# Minibinder design against a Streptomyces CopY family transcriptional repressor

Target sequence: MPRPLGELEDAVMTRVWKWNRPVTVREVLEDLQKERSIAYTTVMTVMDNLHQKGWVRREAEGRAYRYTAVSTRAAYSAALMNEALATSDNQAAALVAFFGMMSPEQREALRDAVRVVQPDGPGEGTDDTGR

Starting binder: DEEDEEVESDEEFEKQMSYMYEDMIEVGLEDAKKGGMSPKEAKAKVKKEYKKFYKKFKKRRERRKRRAAAAQ

Folding the sequences together gives this model.
């Protein structure tokens, strides 16, 4: 069961996900400092907490750890959405309401995403002829 | 979860803290260049800050060790 990130944890993970490469505490700190006053040791502590909670993995490279997200932001968002849906007493009604909140652009994106995730769609696997 | 069951060795903990210290030094020296502080003063400031940080992390580790022991 995914746990919602706290405000600072979310701010850190937003950057880790955005960069999508191994990053140091210094890199995260410098970017956060563009928006807020925050101490280096605070960012170190948050990143260590995220590591201990399994949100990031780390590797020693030279004199510092580099951190990488374990999952994508999309996977995290999907887990939160799935949990919200699972707690509904009427999942079909919740989905209908959610679709009603979507813009036309979002609905089209959803239609495209459904085509992408169809496991048995045309062109899946090696079966493109003679069936 | 690994944080409940697998507490690192004393050697690995000290290695982790060493990496963090080196990073703190690098940041402190870079800040000193911007602010006009000498490298000697910057290192002294970082060492004071690291001492507090180390105590905090060691306390966190001791709590993790107690939890792991109670779970056995």
């Amino acid at each position: 069961m995914p746990r919602p990130l706290g405000e600072l944890e979310d701010a850190v993970m937003t950057r880790v996900w955005k960069w999508n490469r191994p990053v140091t505490v210094r890199e995260v700190l410098e970017d956060l400092q563009k928006e807020r006053s925050i101490a280096y040791t605070t960012v170190m502590t948050v990143m260590d907490n995220l590591h201990q909670k399994g949100w990031v993995r780390r590797e020693a490279e030279g004199r510092a750890y580099r951190y990488t997200a374990v999952s994508t932001r999309a996977a995290y968002s999907a887990a939160l959405m799935n949990e919200a849906l699972a707690t509904s007493d009427n999942q079909a009604a919740a989905l209908v309401a959610f679709f009603g909140m979507m813009s036309p652009e979002q609905r089209e994106a959803l239609r495209d995403a459904v085509r992408v995730v169809q496991p048995d769609g045309p062109g899946e696997g090696t079966d493109d002829t003679g069936r | 979860d690994e944080e409940d069951e697998e507490v690192e060795s004393d050697e690995e903990f000290e290695k982790q803290m060493s990496y963090m210290y080196e990073d703190m030094i690098e940041v402190g020296l870079e800040d000193a260049k911007k602010g006009g502080m000498s490298p000697k003063e910057a290192k002294a400031k970082v060492k004071k800050e690291y001492k507090k940080f180390y105590k905090k992390f060691k306390k966190r580790r001791e709590r993790r060790k107690r939890r792991a022991a109670a779970a056995q």

All structures and binding changes here are computational predictions, not experimental observations.

## Round 1: Glu49Tyr and Phe57Lys

Both swaps lie in the binder's second helix, where Glu49 has no lasting contact and Phe57 rests against the target's Thr45 and Asp48. The modelled interface deteriorates, and the variant cannot be placed reliably. Losing the aromatic ring may be responsible, but the paired swaps cannot be separated. The starting design remains the template, the best so far.

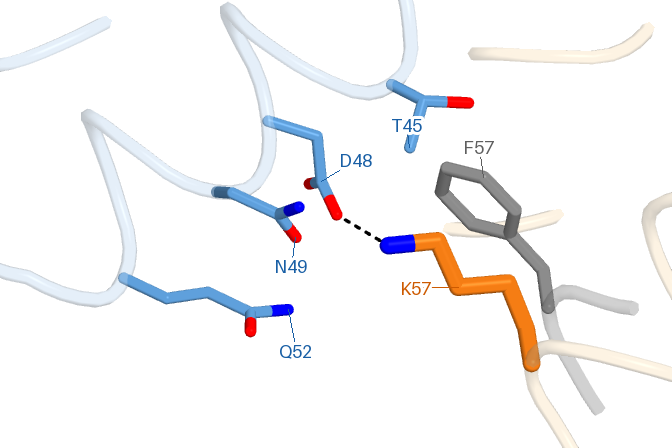
Phe57Lys near target Thr45, Asp48, Asn49 and Gln52, with the old side chain gray, the new one orange and target residues blue. Here and below, any dashes link polar atoms that lie close in one sampled model; the text goes by what most predictions agree on, which may be fewer bonds.

## Round 2: Glu8Asp and Glu22Tyr

Binder Glu8, in a loop, has no steady partner, while Glu22 in the first helix forms a salt bridge with target Arg63. Predicted affinity is higher, and the variant becomes the template.

Asp8 now pairs with target Arg58, whereas Tyr22 only grazes Arg63. Binder Gln16 trades Arg58 for target Met44, Tyr19 gains target Ala64, and Val27 leaves target Tyr40. The new salt bridge may help, though neither swap is tested alone.

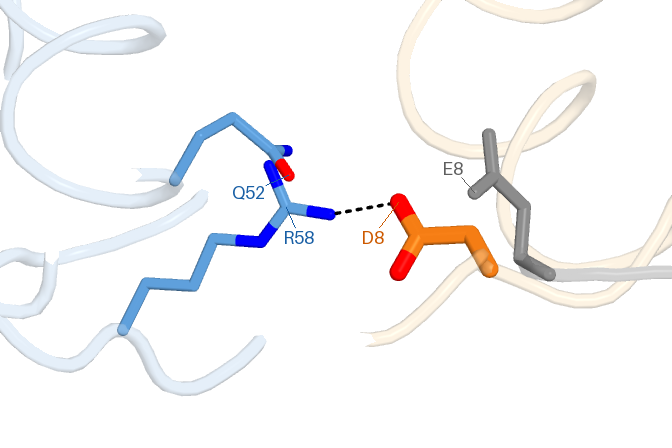
Glu8Asp with target Gln52 and Arg58.

## Round 3: Glu49Ile and Arg60Gln

In the second helix, binder Glu49 is unengaged, but Arg60 makes a salt bridge to target Asp48 and a hydrogen bond to Asn49. This variant is expected to be a weaker binder and is dropped.

Ile49 just brushes target Thr41, and Gln60 scarcely reaches Asp48 and Gln52. Neutral glutamine cannot replace arginine's charge pairing, a plausible cost even though binder Asp23 gains a salt bridge to target Arg26.

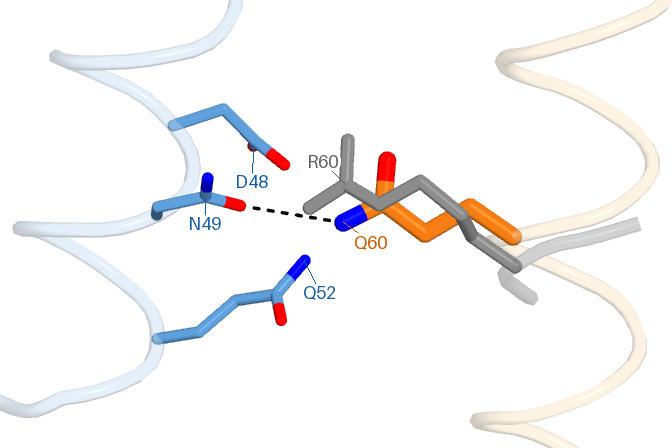
Arg60Gln with target Asp48, Asn49 and Gln52.

## Round 4: Glu5Asp and Lys15Glu

The binder's loop residue Glu5 lightly touches target Gln52, and first-helix Lys15 does the same with Tyr65. Predicted affinity is about unchanged, so the template stays.

Asp5 has no stable contact, and Glu15 still skims Tyr65, suggesting that both positions are peripheral. Binder Asp8 loses its salt bridge, perhaps offset by Gln16 returning to target Arg58 and Val27 to Tyr40.

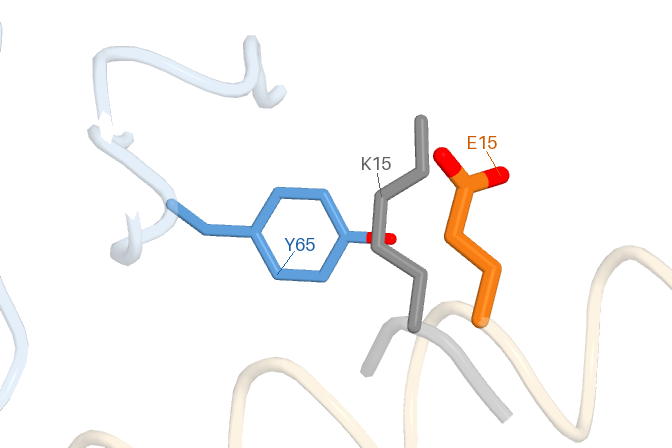
Lys15Glu with target Tyr65.

## Round 5: Glu5His and Arg64Asn

Binder Glu5 grazes target Gln52, while Arg64, in the second helix, lies against it. The result is a poorer predicted binder, which is set aside. Its position on the target is uncertain. Asparagine may be too short to replace arginine, although His5 could also contribute.

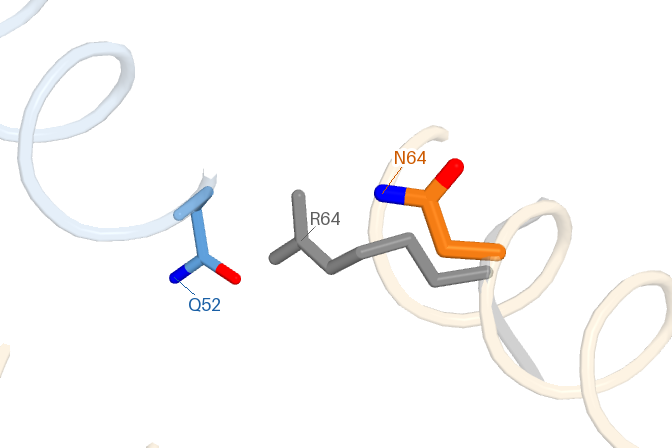
Arg64Asn near target Gln52, with the variant laid onto the earlier design's pose.

## Round 6: Phe57Ser and Arg64Ala

In the template, Phe57 covers target Met44, Thr45 and Asp48, and Arg64 leans on Gln52. The modelled interface deteriorates sharply, and the pair is rejected. No dependable binding arrangement emerges. Shrinking both side chains probably removes much of the second helix's contact surface.

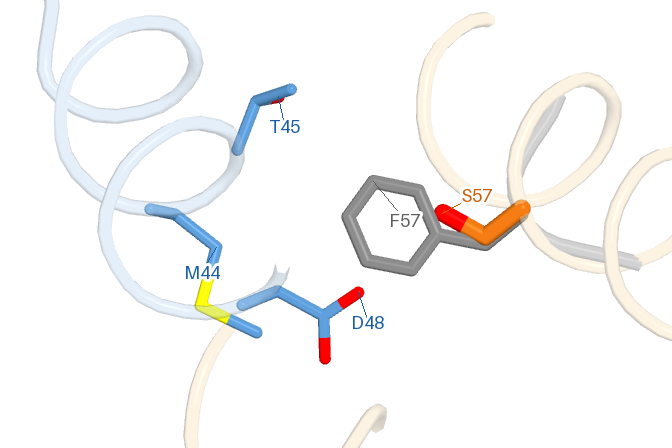
Phe57Ser near target Met44, Thr45 and Asp48, with the variant laid onto the earlier design's pose.

## Round 7: Asp23Val

Asp23, in the binder's first helix, sits against target Tyr40 and hydrogen-bonds to it. The swap is predicted to be very harmful and is not kept. The complex becomes ill-defined. Valine cannot form that hydrogen bond and favors helices only weakly, either of which could matter.

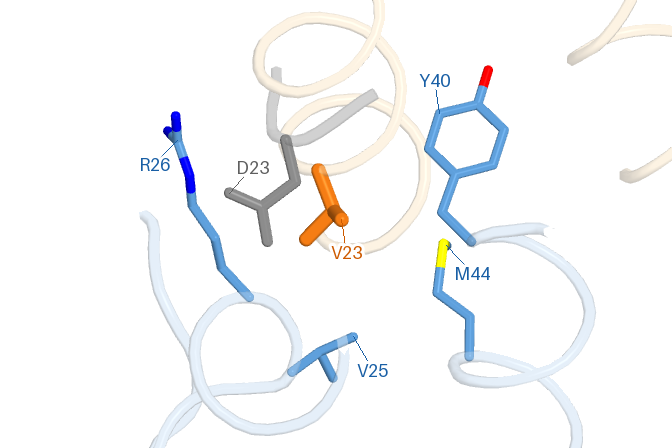
Asp23Val with target Val25, Arg26, Tyr40 and Met44.

## Round 8: Lys56Ala and Phe57Tyr

Binder Lys56 has no regular partner, unlike its neighbor Phe57, which meets target Met44, Thr45 and Asp48. Together the swaps are predicted to be harmless but bring no gain, leaving the template as it is.

Ala56 stays unengaged. Tyr57 keeps Thr45, loses Met44 and hydrogen-bonds to Asp48, while binder Arg60 loses its salt bridge and Arg64 leaves target Gln52. The retained ring and new hydrogen bond may balance those losses.

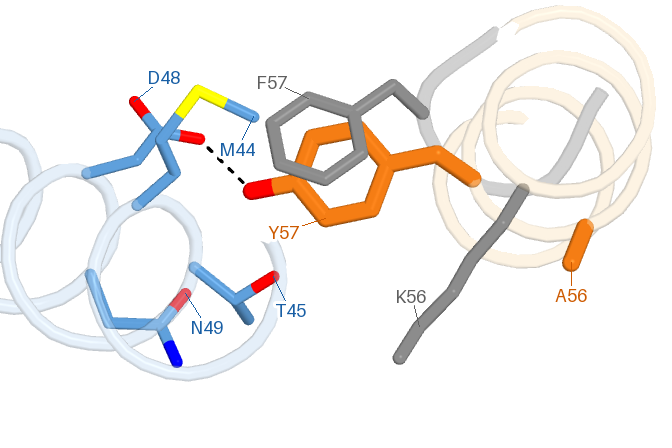
Phe57Tyr and Lys56Ala with target Met44, Thr45, Asp48 and Asn49.

## Round 9: Phe53Leu

Phe53, in the binder's second helix, presses against target Thr41. Predicted affinity is much lower with leucine, so phenylalanine stays. The variant finds no trustworthy placement. Leucine is also hydrophobic, which suggests that the ring's size or flat shape matters.

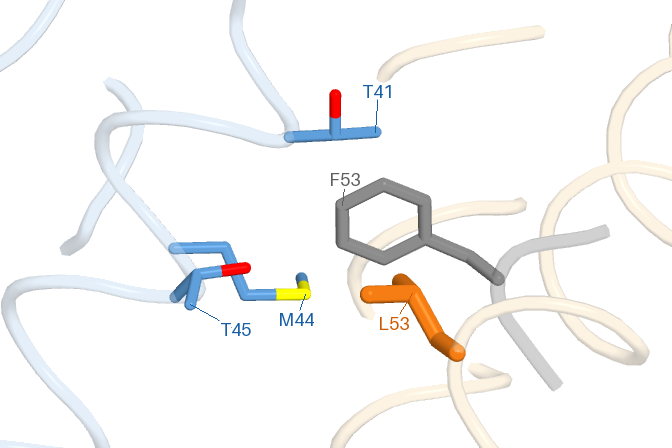
Phe53Leu with target Thr41, Met44 and Thr45.

## Round 10: Phe53Tyr

This swap adds a hydroxyl to the binder ring that contacts target Thr41. The variant is a poorer predicted binder and is discarded, though it loses less than the leucine version. Its docking is again uncertain. The ring may preserve some fit, with the hydroxyl crowding the site or lacking a polar partner.

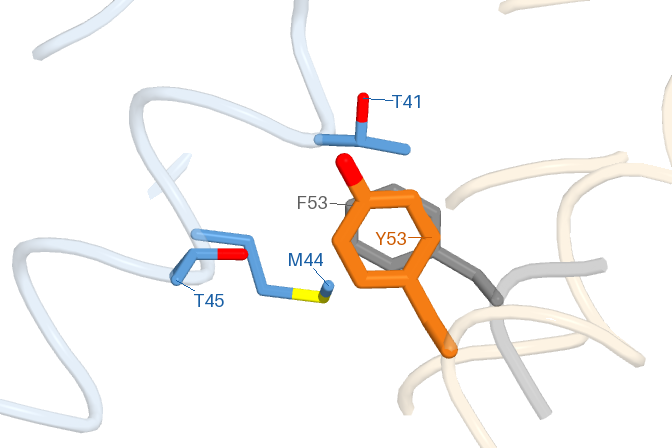
Phe53Tyr with target Thr41, Met44 and Thr45.

## Round 11: Phe53Ile

Branched isoleucine replaces the same binder ring beside target Thr41. The design is expected to be a much weaker binder, and the template holds. No clear binding mode appears. Taken together, the substitutions here suggest that neither hydrophobicity nor aromaticity alone reproduces phenylalanine's fit.

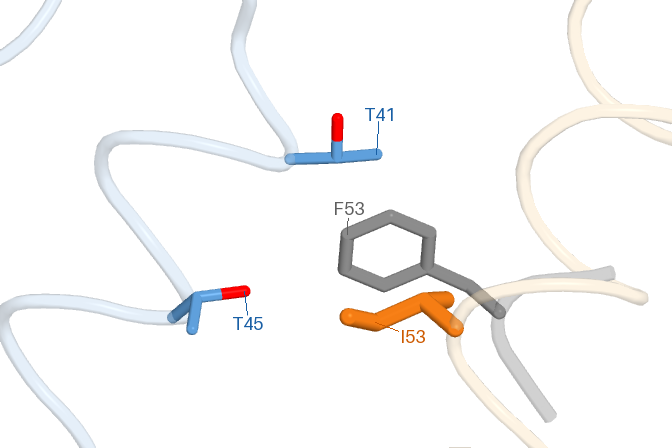
Phe53Ile with target Thr41 and Thr45.

## Round 12: Glu26Gly and Phe57Gln

First-helix Glu26 forms a salt bridge with target Arg26, and binder Phe57 lies across target Met44, Thr45 and Asp48. The pair is predicted to be strongly harmful and goes no further. The binder's location is unresolved. Likely costs include the lost charge, the lost ring and glycine's loosening of the helix, in unknown proportions.

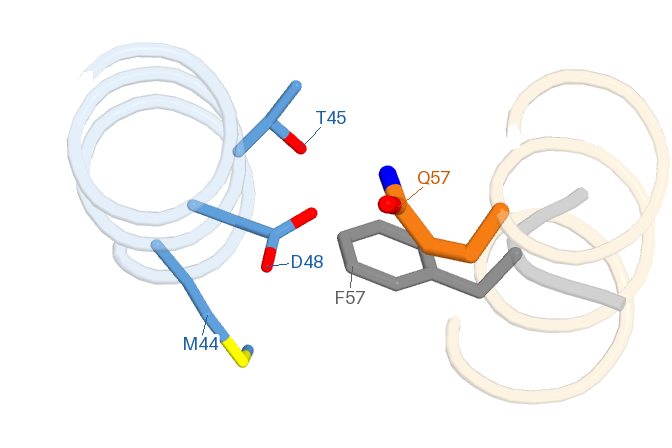
Phe57Gln with target Met44, Thr45 and Asp48.

## Round 13: Glu5Leu

The binder's loop residue Glu5 makes only glancing contact with target Gln52. The modelled interface is essentially as good as before, and the template is retained. Leu5 finds no steady partner, so this position probably contributes little.

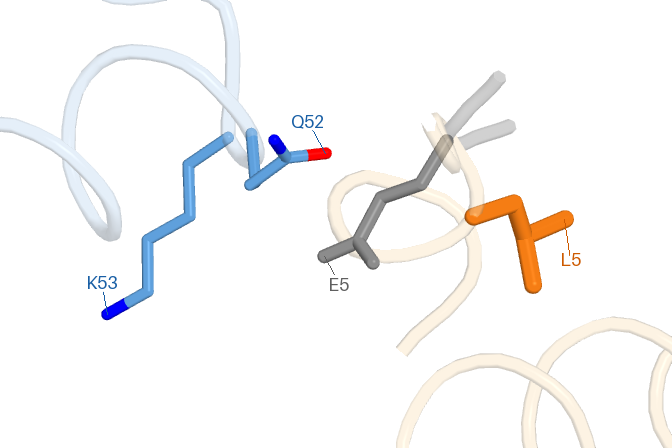
Glu5Leu with target Gln52 and Lys53.

## Round 14: Tyr19Phe and Val27Ile

In the binder's first helix, Tyr19 nestles against target Ala60, Arg63, Ala64 and Tyr65, while Val27 touches target Arg26. The variant is expected to be a stronger binder and becomes the template.

Phe19 keeps the same neighbors, so the hydroxyl appears dispensable. Ile27 holds Arg26 and also reaches target Tyr40. Its extra carbon may fill space there, but the gain could come from either swap.

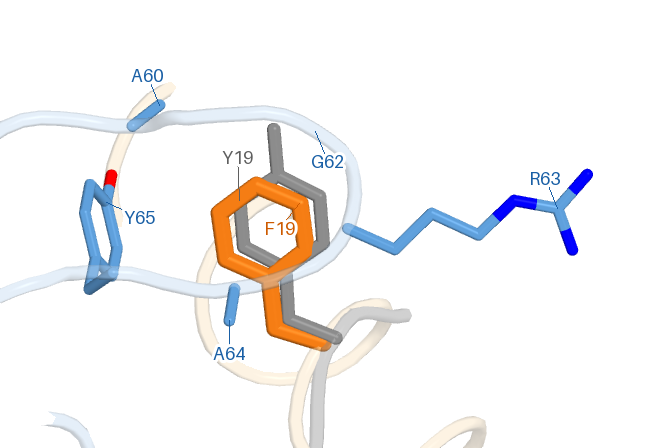
Tyr19Phe with target Ala60, Gly62, Arg63, Ala64 and Tyr65.

## Round 15: Tyr22Gly and Ile27Asp

Binder Tyr22 now rests on target Arg63, and Ile27 on Arg26 and Tyr40. Predicted affinity is far lower, and neither swap is adopted.

Gly22 loses contact, while Asp27 forms a salt bridge with Arg26 and still touches Tyr40. Binder Asp8 loses its salt bridge, Gln16 leaves target Met44, and Phe19 leaves Ala64. The new charge pair apparently cannot offset reduced packing and a more flexible helix.

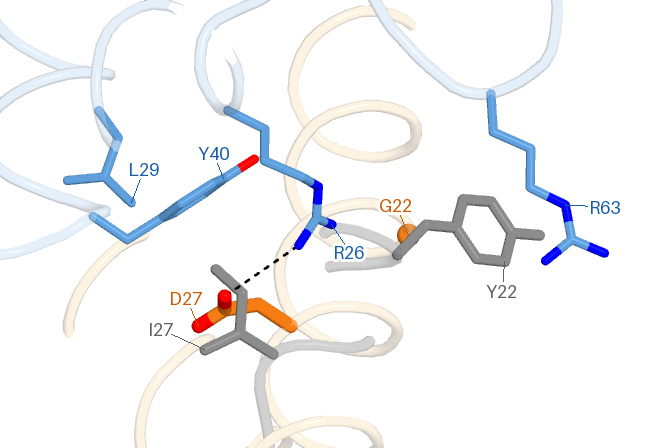
Ile27Asp and Tyr22Gly with target Arg26, Leu29, Tyr40 and Arg63.

## Round 16: Phe57Pro

Proline alone replaces the binder ring spanning target Met44, Thr45 and Asp48. The modelled interface deteriorates greatly, so the template stands.

Pro57 makes no persistent contact, and binder Asp23 stops leaning on target Arg26. Proline lacks a backbone amide hydrogen, so helix distortion may compound the loss of the ring.

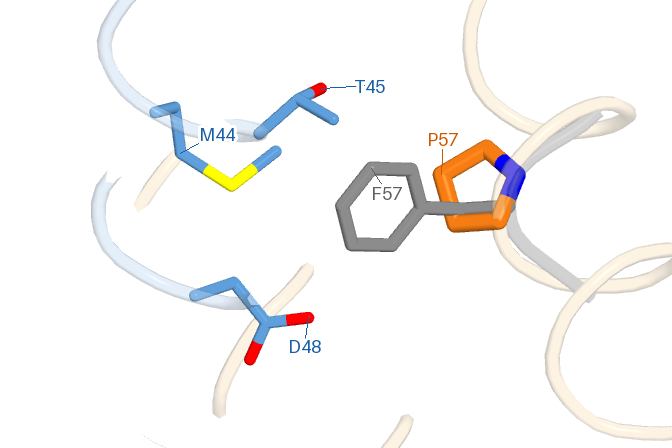
Phe57Pro with target Met44, Thr45 and Asp48.

## Round 17: Met20Ala

Met20, in the binder's first helix, contacts target Tyr40 and Met44. The swap is predicted to be very helpful and is carried into the template.

Ala20 keeps only the Tyr40 contact, so the contacts do not explain the gain. Possibly methionine crowds the interface, and small, helix-favoring alanine lets the surfaces settle together.

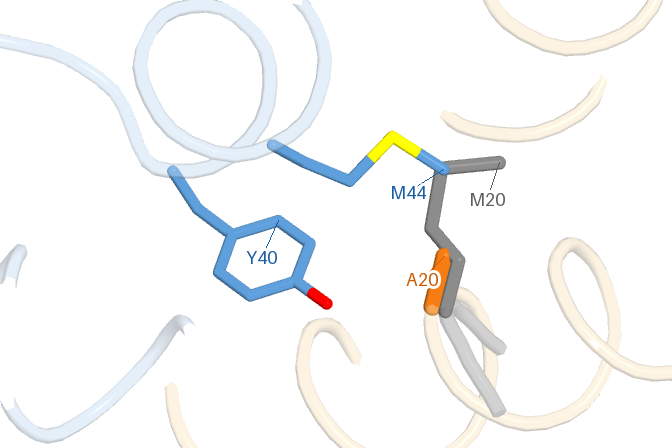
Met20Ala with target Tyr40 and Met44.

## Round 18: Asp8Asn and Phe57Val

Binder Asp8 pairs with target Arg58 and hydrogen-bonds to Gln52, although it lies near the like-charged Asp48. Phe57 still covers target Met44, Thr45 and Asp48. The variant is a poorer predicted binder and is not taken forward.

Asn8 only brushes Arg58, and Val57 has no steady contact. Binder Arg60 loses its bonds to target Asp48 and Asn49, while Arg64 gains a hydrogen bond to Asn49. These losses probably outweigh any relief from charge repulsion.

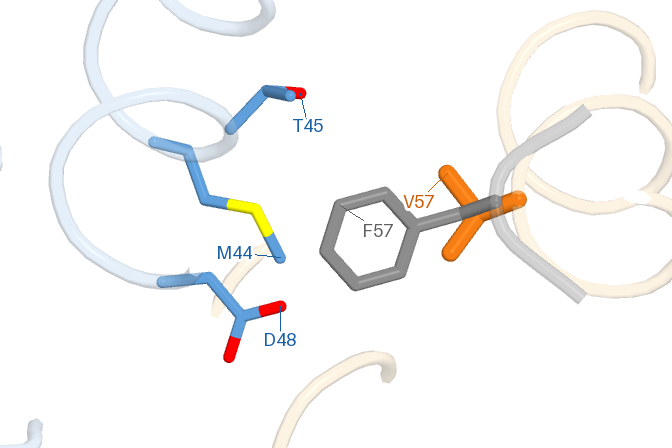
Phe57Val with target Met44, Thr45 and Asp48.

## The final design

The best design comes from round 17 and carries Glu8Asp, Tyr19Phe, Met20Ala, Glu22Tyr and Val27Ile. It is a far better predicted binder than the start, with a confidently modelled interface.

Final binder: DEEDEEVDSDEEFEKQMSFAYYDMIEIGLEDAKKGGMSPKEAKAKVKKEYKKFYKKFKKRRERRKRRAAAAQ

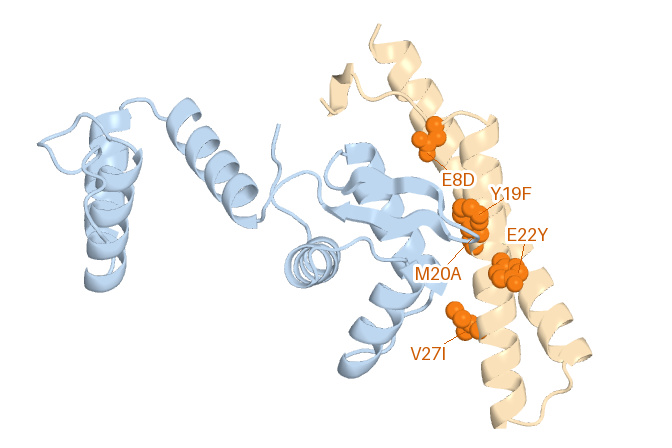
The whole final complex, with the target pale blue, the binder pale orange and side chains that differ from the start as orange spheres.

## What this target wants

On the binder's first helix, the predictions favor small alanine at 20 and hydrogen-bonding Asp23, both against target Tyr40. Phe19 beside target Ala60 and Tyr65, Tyr22 against Arg63, and Ile27 against Arg26 and Tyr40 are also favored, though only tested in pairs. On the second helix, they favor phenylalanine specifically at 53 and an aromatic ring at 57, over target Thr41, Met44 and Thr45.

Complementary charges surround this core: binder Asp8 meets target Arg58, Glu26 and Glu30 meet Arg26, and Arg60 and Arg64 meet Asp48. Binder Gln16 and Met24 also make contact but are untested, while positions 5, 15 and 56 appear tolerant.

The predictions disfavor replacing Phe53, putting valine at 23, restoring methionine at 20 or placing proline at 57. Paired swaps also caution against other nonaromatic residues at 57, glycine in the first helix and shortening Arg60 or Arg64.